Q: The target is the DNA-binding transcriptional regulator YhcF, of the GntR family, from Curtobacterium.

Target sequence: MIGSGAPTGADAIAELIRGQIAVGLLAPGARLPSVRQLARDMSVAPGTVAKAFQRLDAEGFVVTRLGSGTRVAERSGALPGAILDTLRRSVEDADRHNVGIEQLHAALDAMWAAEHPTPPE

Starting nanobody, numbered sequentially rather than by an antibody scheme: DVQLVESGGGLVQAGGSLRLSCAASGFPFAFEVLYWGRQAPGKGREWVSFILILIGETAYASSVKGRFTISRDNAKNTLYLQMNNLKPEDTALYYCAKPDGGGPGTDLSWGQGTQVTVSS

Modelled complex:
């Protein structure tokens, strides 16, 4: 990430957890480490991790319950496995053919637009 | 700069045990999926075990399940593989690895490896 390659801000921590939820690594109902444990593991202030968890909660990615900790929300929105498999293969193939992320984005946008034309009106 | 340095290999008799270590640096360890893999002489690379570091979720290849245990120490950025009841077919170069693009099944960055040799 920015700087040393380790996330140190609340936004960066939230982004990492959000990404793992989106790709299905963190399944609905999975229990996250406590704020204090993760702060210790990352050598950051507990308030930094608490802010990250608060953002994820506000965004609907996690649910925090008094006394039972923070878990991935039931409706967290992991992509279907078939879609994830296809995306993973595309990333691998892009690396092998030296295709950059900007090219992939443009190609995906074009393919989407072709299949989902904007209605007149 | 990603670094993965394996250690703990050696020669051991069948039925014996070894514990491998992988010292990791240059990436956010707590948020990784890390693997142990192996490559026997003349064979392709074989997946052995992985762990999702953040929550401690693990998986194992069927050939090692019940005998090998993956674990980690987040304070030391270190991955472990406890290998029990070793068999001659476990002889291989063992390496730890991380995905280049994120998830299981992607290309891997891996260390130099540590040799495990199991004699009959």
């Amino acid at each position: 990430m920015i700087g040393s390659g380790a996330p140190t801000g609340a936004d960066a921590i939230a982004e990492l957890i959000r990404g793992q939820i989106a790709v299905g690594l963190l399944a609905p109902g999975a229990r996250l480490p406590s704020v204090r444990q993760l702060a210790r593991d990352m050598s950051v202030a507990p308030g930094t991790v608490a802010k990250a968890f608060q953002r994820l909660d506000a965004e609907g990615f996690v649910v925090t319950r008094l006394g039972s900790g923070t878990r991935v929300a039931e409706r967290s929105g992991a992509l279907p496995g078939a879609i994830l498999d296809t995306l993973r293969r595309s990333v691998e193939d892009a690396d092998r053919h030296n295709v950059g992320i900007e090219q992939l984005h443009a190609a995906l946008d074009a393919m989407w637009a072709a299949e989902h034309p904007t209605p007149p009106e | 700069d990603v670094q993965l340095v394996e250690s703990g290999g050696g020669l051991v008799q069948a039925g014996g045990s070894l514990r491998l270590s992988c010292a990791a640096s240059g990436f956010p360890f707590a948020f990784e999926v890390l693997y142990w893999g192996r490559q026997a002489p003349g064979k392709g690379r074989e997946w052995v075990s992985f762990i999702l570091i953040l929550i401690g979720e693990t998986a194992y290849a069927s050939s090692v399940k019940g005998r090998f245990t993956i674990s980690r120490d987040n304070a030391k950025n270190t991955l472990y593989l406890q290998m029990n009841n070793l068999k001659p077919e476990d002889t291989a170069l063992y390496y730890c690895a991380k995905p280049d693009g994120g998830g299981p099944g992607t290309d891997l960055s891996w260390g130099q490896g540590t040799q495990v040799t199991v004699s009959s």

A: All structures here are generated by a model, and the effects on binding are predicted from them, not measured.

Q: The first change is L54R, in the binder's CDR2. What does Leu54 touch, and is the change bad news for binding?

A: The starting design has no reliable placement on the target, so its contacts are unknown. Yes, predicted binding suffers. The variant cannot be placed reliably either, so no contact explains the loss. The starting design remains the template, the best design so far, on which the next change is made.

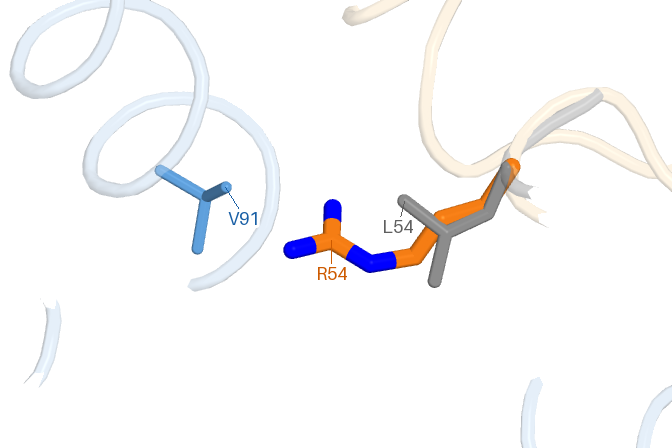
L54R near target Val91, with the old binder laid onto the new pose, the old side chain gray, the new one orange and the target blue. These views use one predicted model apiece and draw its polar contacts as dashes; the text goes by what most predictions agree on, which may be fewer bonds.

Q: How would you characterise the impact of F31W, in CDR1, on the bound state?

A: Binder Phe31 has no dependable partners in this template. The modelled bound state is destabilised, and the change is dropped. Tryptophan is a bulkier aromatic, but the pose is too uncertain to show whether size is the trouble.

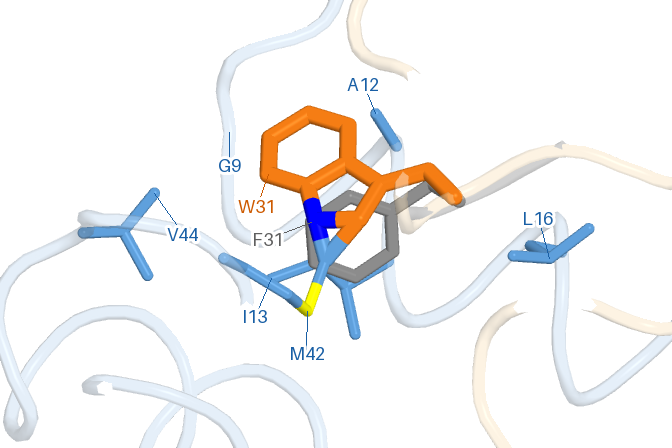
F31W with target Ala12, Ile13, Leu16, Met42 and Val44.

Q: Does F31N, replacing the same ring with a small polar amide, compromise recognition of the target?

A: Yes, predicted recognition is compromised, so the template stays. Losing hydrophobic surface may matter, though there is still no trustworthy pose to support that.

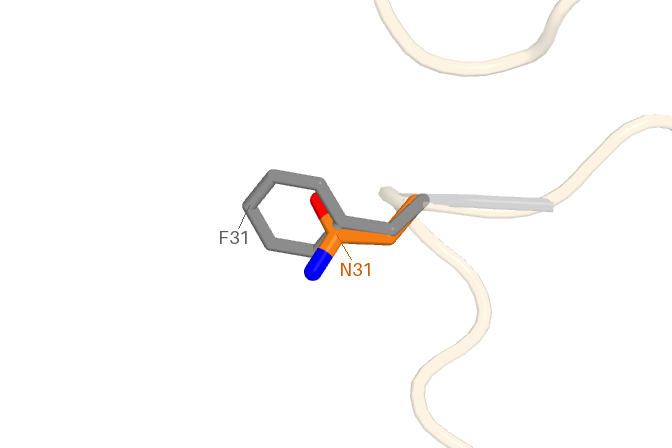
F31N, with the old binder laid onto the new pose and no target residue close enough to draw.

Q: F31Y keeps that ring and adds a hydroxyl. Is that bad news for binding?

A: Yes, binding is expected to suffer, and Phe31 is retained. The placement remains unsettled, leaving the cause open.

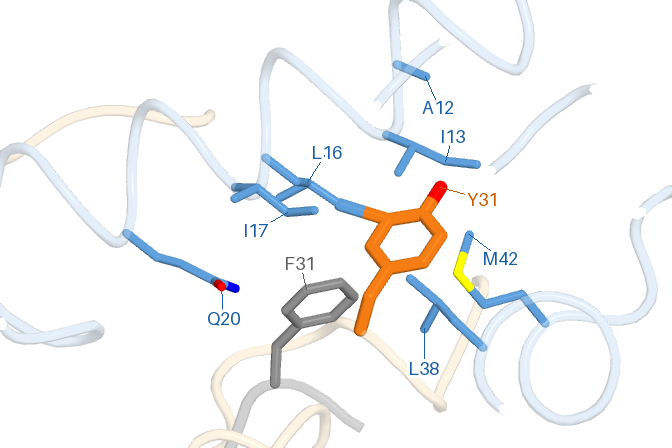
F31Y with target Leu16, Ile17, Gln20, Leu38 and Met42.

Q: What does I55V, in CDR2, do to the bound state?

A: The partners of binder Ile55 are also unknown at this stage. The computed bound state is destabilised, so isoleucine stays. Valine is one carbon smaller, but without a credible pose the loss cannot be tied to a contact.

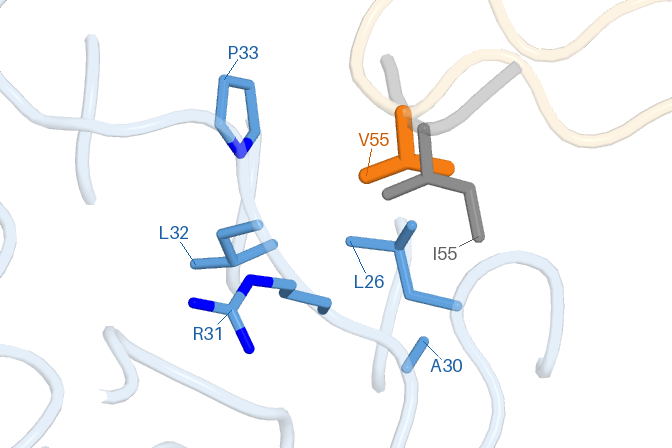
I55V with target Leu26, Ala30, Arg31, Leu32 and Pro33.

Q: Does P28I, in CDR1, compromise recognition?

A: Binder Pro28 has no contacts that can be assigned. No, predicted recognition improves, and this variant becomes the template. The binder now has a credible pose, with Ile28 against Ile2 in the target's N-terminal loop. That hydrophobic contact may help, as may freeing CDR1 from proline's backbone constraint.

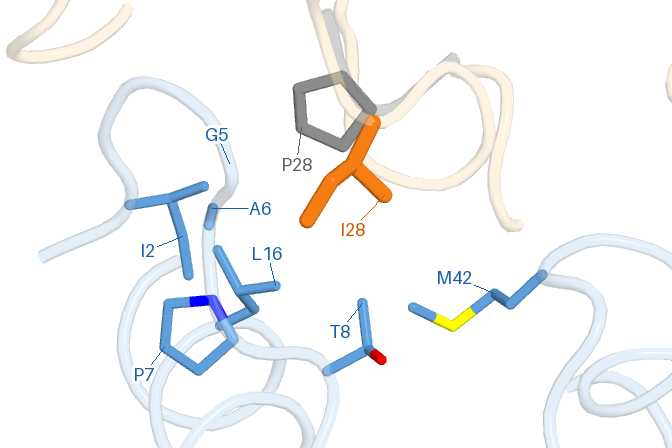
P28I with target Ile2, Pro7, Leu16 and Met42.

Q: Real talk, is L54Y bad news for binding?

A: In the new template, binder Leu54 rests against target Leu26 and Pro33 in a loop and Leu38 in a helix. Yes, predicted binding suffers badly, and the change is dropped. With tyrosine, the binder no longer settles into a reliable pose. This nonpolar patch probably fits leucine better than a long, rigid ring with a polar tip.

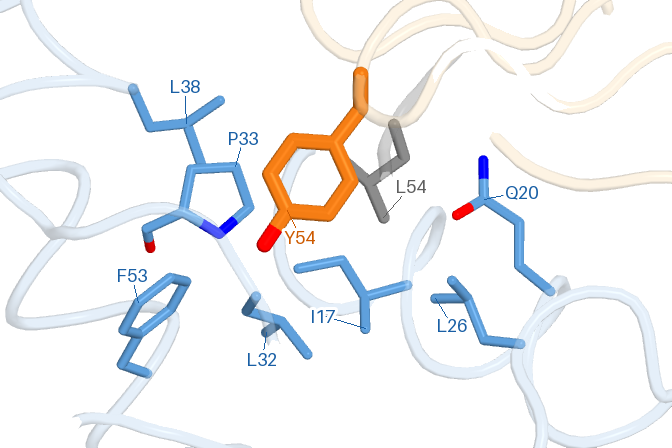
L54Y with target Ile17, Gln20, Leu26, Leu32, Pro33 and Leu38.

Q: How would you characterise the impact of G102L, in CDR3?

A: Binder Gly102 makes no consistent contact with the target. The modelled bound state is stabilised, and the template becomes P28I/G102L. Leu102 lies against Val23 on a target helix. The gain probably comes from covering a hydrophobic surface that glycine has no side chain to reach.

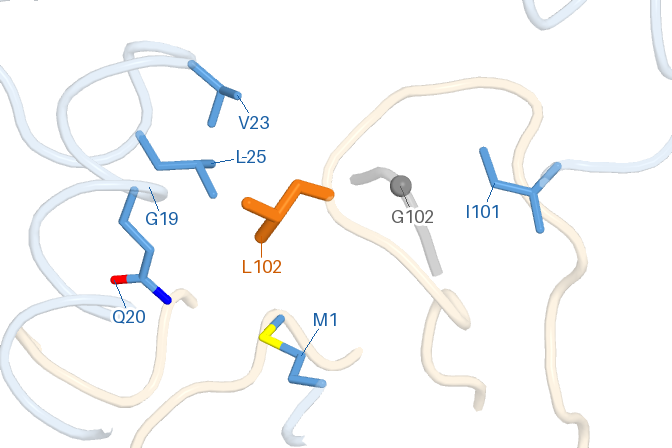
G102L with target Gly19, Gln20, Val23 and Leu25.

Q: Does L54Q compromise recognition of the target?

A: Binder Leu54 still sits against target Leu26, Pro33 and Leu38. Yes, predicted recognition is severely compromised, so leucine stays. The pose becomes uncertain again. Glutamine is close to leucine in size, which suggests that its polar amide is the problem on this greasy patch. Arginine and tyrosine also bring polar groups, and both fare worse than leucine.

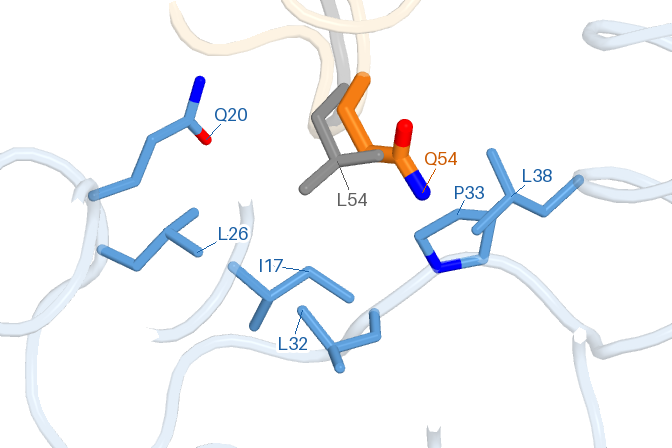
L54Q, with the variant laid onto the earlier pose, among target Leu26, Leu32, Pro33 and Leu38.

Q: Is E32A, in CDR1, bad news for binding?

A: Binder Glu32 has no steady partner on the target. No, it is good news: predicted binding rises, and the template becomes P28I/E32A/G102L. Ala32 has no steady partner either, so contacts do not explain the gain. Removing a negative charge next to binder Phe31 might make that region easier to bury.

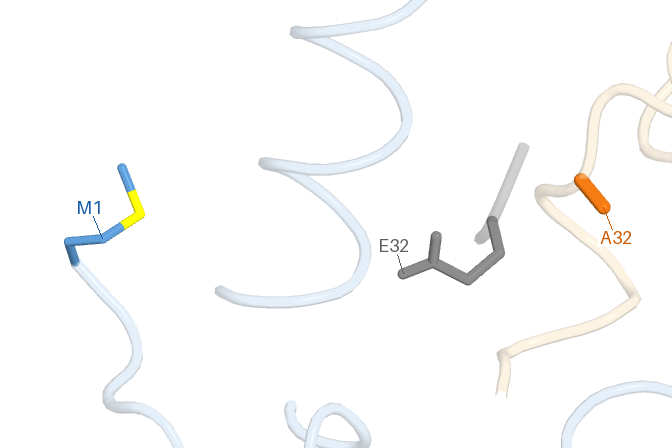
E32A with target Met1.

Q: How does P99K, in CDR3, affect the bound state?

A: Binder Pro99 does not consistently touch the target. The bound state is predicted to be stabilised, making P28I/E32A/P99K/G102L the template. Lys99 gains no lasting contact, so the effect may be indirect, through loop shape or overall charge.

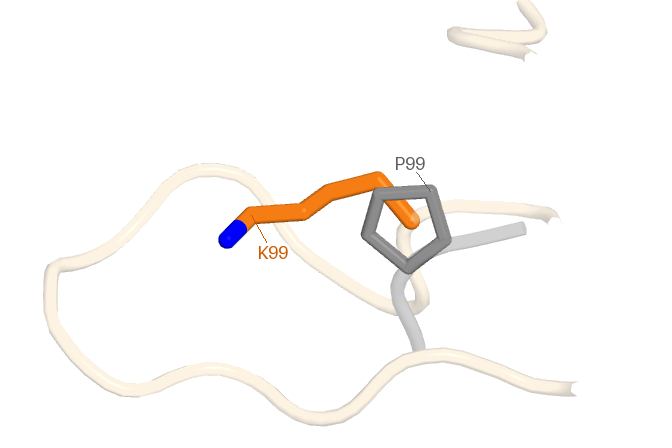
P99K, with the old binder laid onto the new pose and no target residue near enough to draw.

Q: Does V33I, in CDR1, compromise recognition?

A: Binder Val33 only grazes target Leu25. No, predicted recognition is essentially unaffected, and the template keeps valine. Ile33 makes fuller contact with Leu25, but binder Ile28 loses its contact with target Ile2. The gain and the loss may cancel.

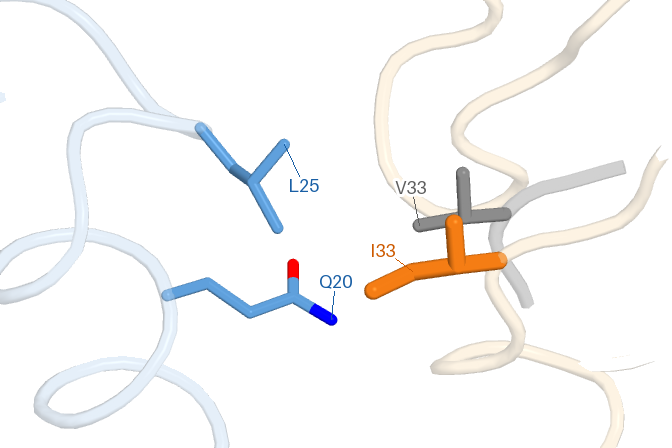
V33I with target Gln20 and Leu25.

Q: Is D100N, in CDR3, bad news for binding?

A: Binder Asp100 just brushes target Met1. No, it is neutral news: computed binding is about the same, and the change is not kept. Asn100 has no regular partner, and the contact between binder Ile28 and target Ile2 again disappears. The charge at position 100 seems to matter little.

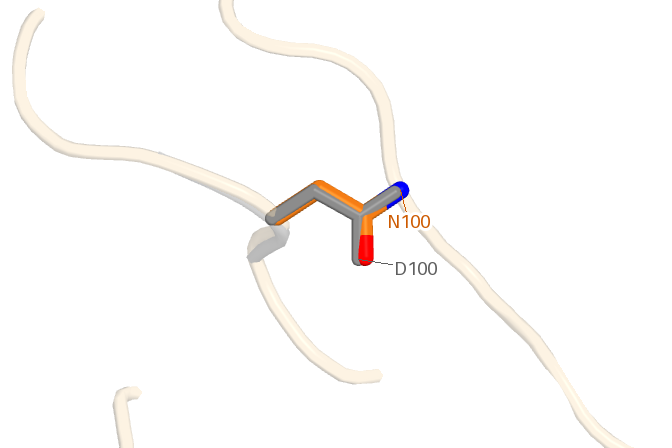
D100N, with the old binder laid onto the new pose and no target residue within drawing range.

Q: How would you characterise the impact of P104Y, also in CDR3?

A: Binder Pro104 leans on His105 in a target helix. The modelled bound state is about as stable as before, so the template stands. Tyr104 finds no consistent contact, which suggests that the one with His105 contributes little.

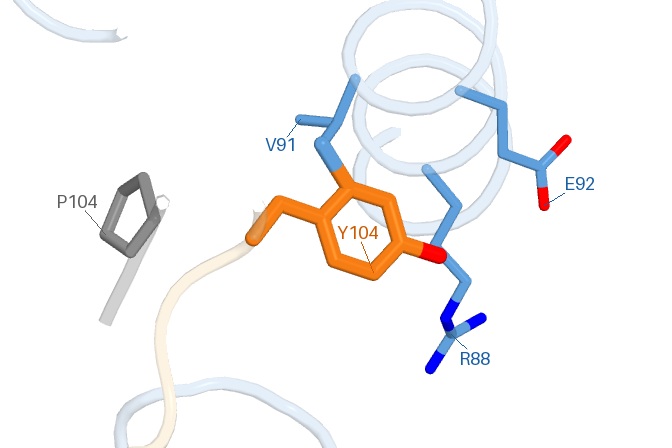
P104Y, with the old binder laid onto the new pose, near target Arg88, Val91 and Glu92.

Q: Does F31S compromise recognition of the target?

A: In this template, the ring of binder Phe31 nestles among target Leu16, Ile17, Leu38 and Met42, all in helices, while its backbone hydrogen-bonds to target Gln20. Yes, predicted recognition is severely compromised, and Phe31 stays. Ser31 keeps the backbone bond but loses all the ring's packing. Binder Ala30 picks up contacts with target Asp41 and Met42, which evidently do not compensate. Serine is probably too small and polar to fill this hydrophobic site.

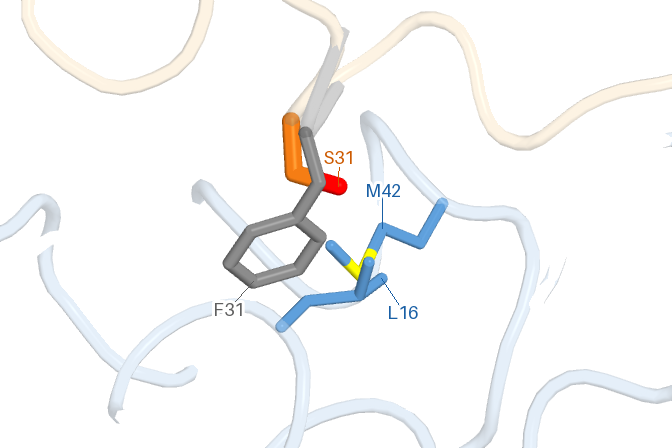
F31S, with the old binder laid onto the new pose, beside target Leu16 and Met42.

Q: Is L52Q, in CDR2, bad news for binding?

A: Binder Leu52 lies against Leu25 and Leu26 in a target loop. Yes, predicted binding suffers, and leucine is retained. Gln52 forms a hydrogen bond to target Gln20 but gives up the contacts with those leucines. The bond probably cannot repay the lost hydrophobic burial, since both amides could otherwise bond to water.

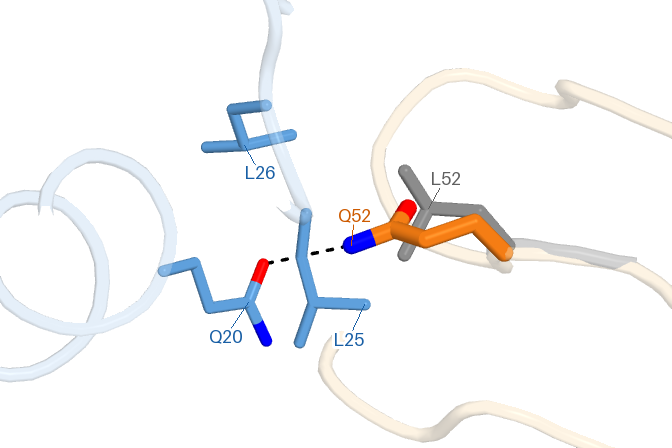
L52Q, with the old binder laid onto the new pose, beside target Gln20, Leu25 and Leu26.

Q: Which design comes out best overall?

A: It is P28I/E32A/P99K/G102L, which is predicted to bind far better than the start and has a confidently modelled interface.

Its sequence: DVQLVESGGGLVQAGGSLRLSCAASGFIFAFAVLYWGRQAPGKGREWVSFILILIGETAYASSVKGRFTISRDNAKNTLYLQMNNLKPEDTALYYCAKKDGLGPGTDLSWGQGTQVTVSS

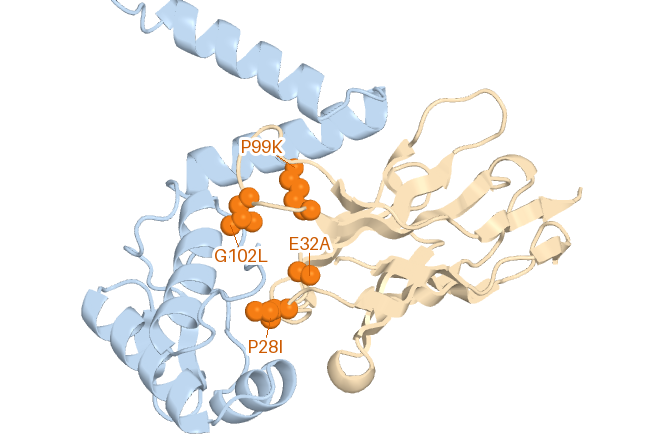
The whole final complex, with the target pale blue, the binder pale orange and the side chains that differ from the start as orange spheres.

Q: What does this target want from a binder?

A: The predictions favor well-fitted hydrophobic side chains. Binder position 31 prefers phenylalanine, set among target Leu16, Ile17, Leu38 and Met42, with a backbone bond to Gln20. In CDR2, Leu52, Leu54 and Ile55 gather around target Leu26 and between them reach Leu25, Leu32, Pro33 and Leu38. Aliphatic side chains extend that surface, with binder Ile28 on target Ile2 and Met42, and binder Leu102 on target Gly19, Gln20 and Val23.

Framework Asn74 hydrogen-bonds to target Asp41, though no variant tests its importance. Binder Ala32 and Lys99 are favored without steady contacts, while the changes tried at 33, 100 and 104 make little difference.

The predictions argue most strongly against serine at 31 and glutamine or tyrosine at 54, and also against trading packing for a hydrogen bond at 52. Tryptophan, tyrosine or asparagine at 31, arginine at 54 and valine at 55 are disfavored too, although those comparisons come from designs with uncertain poses.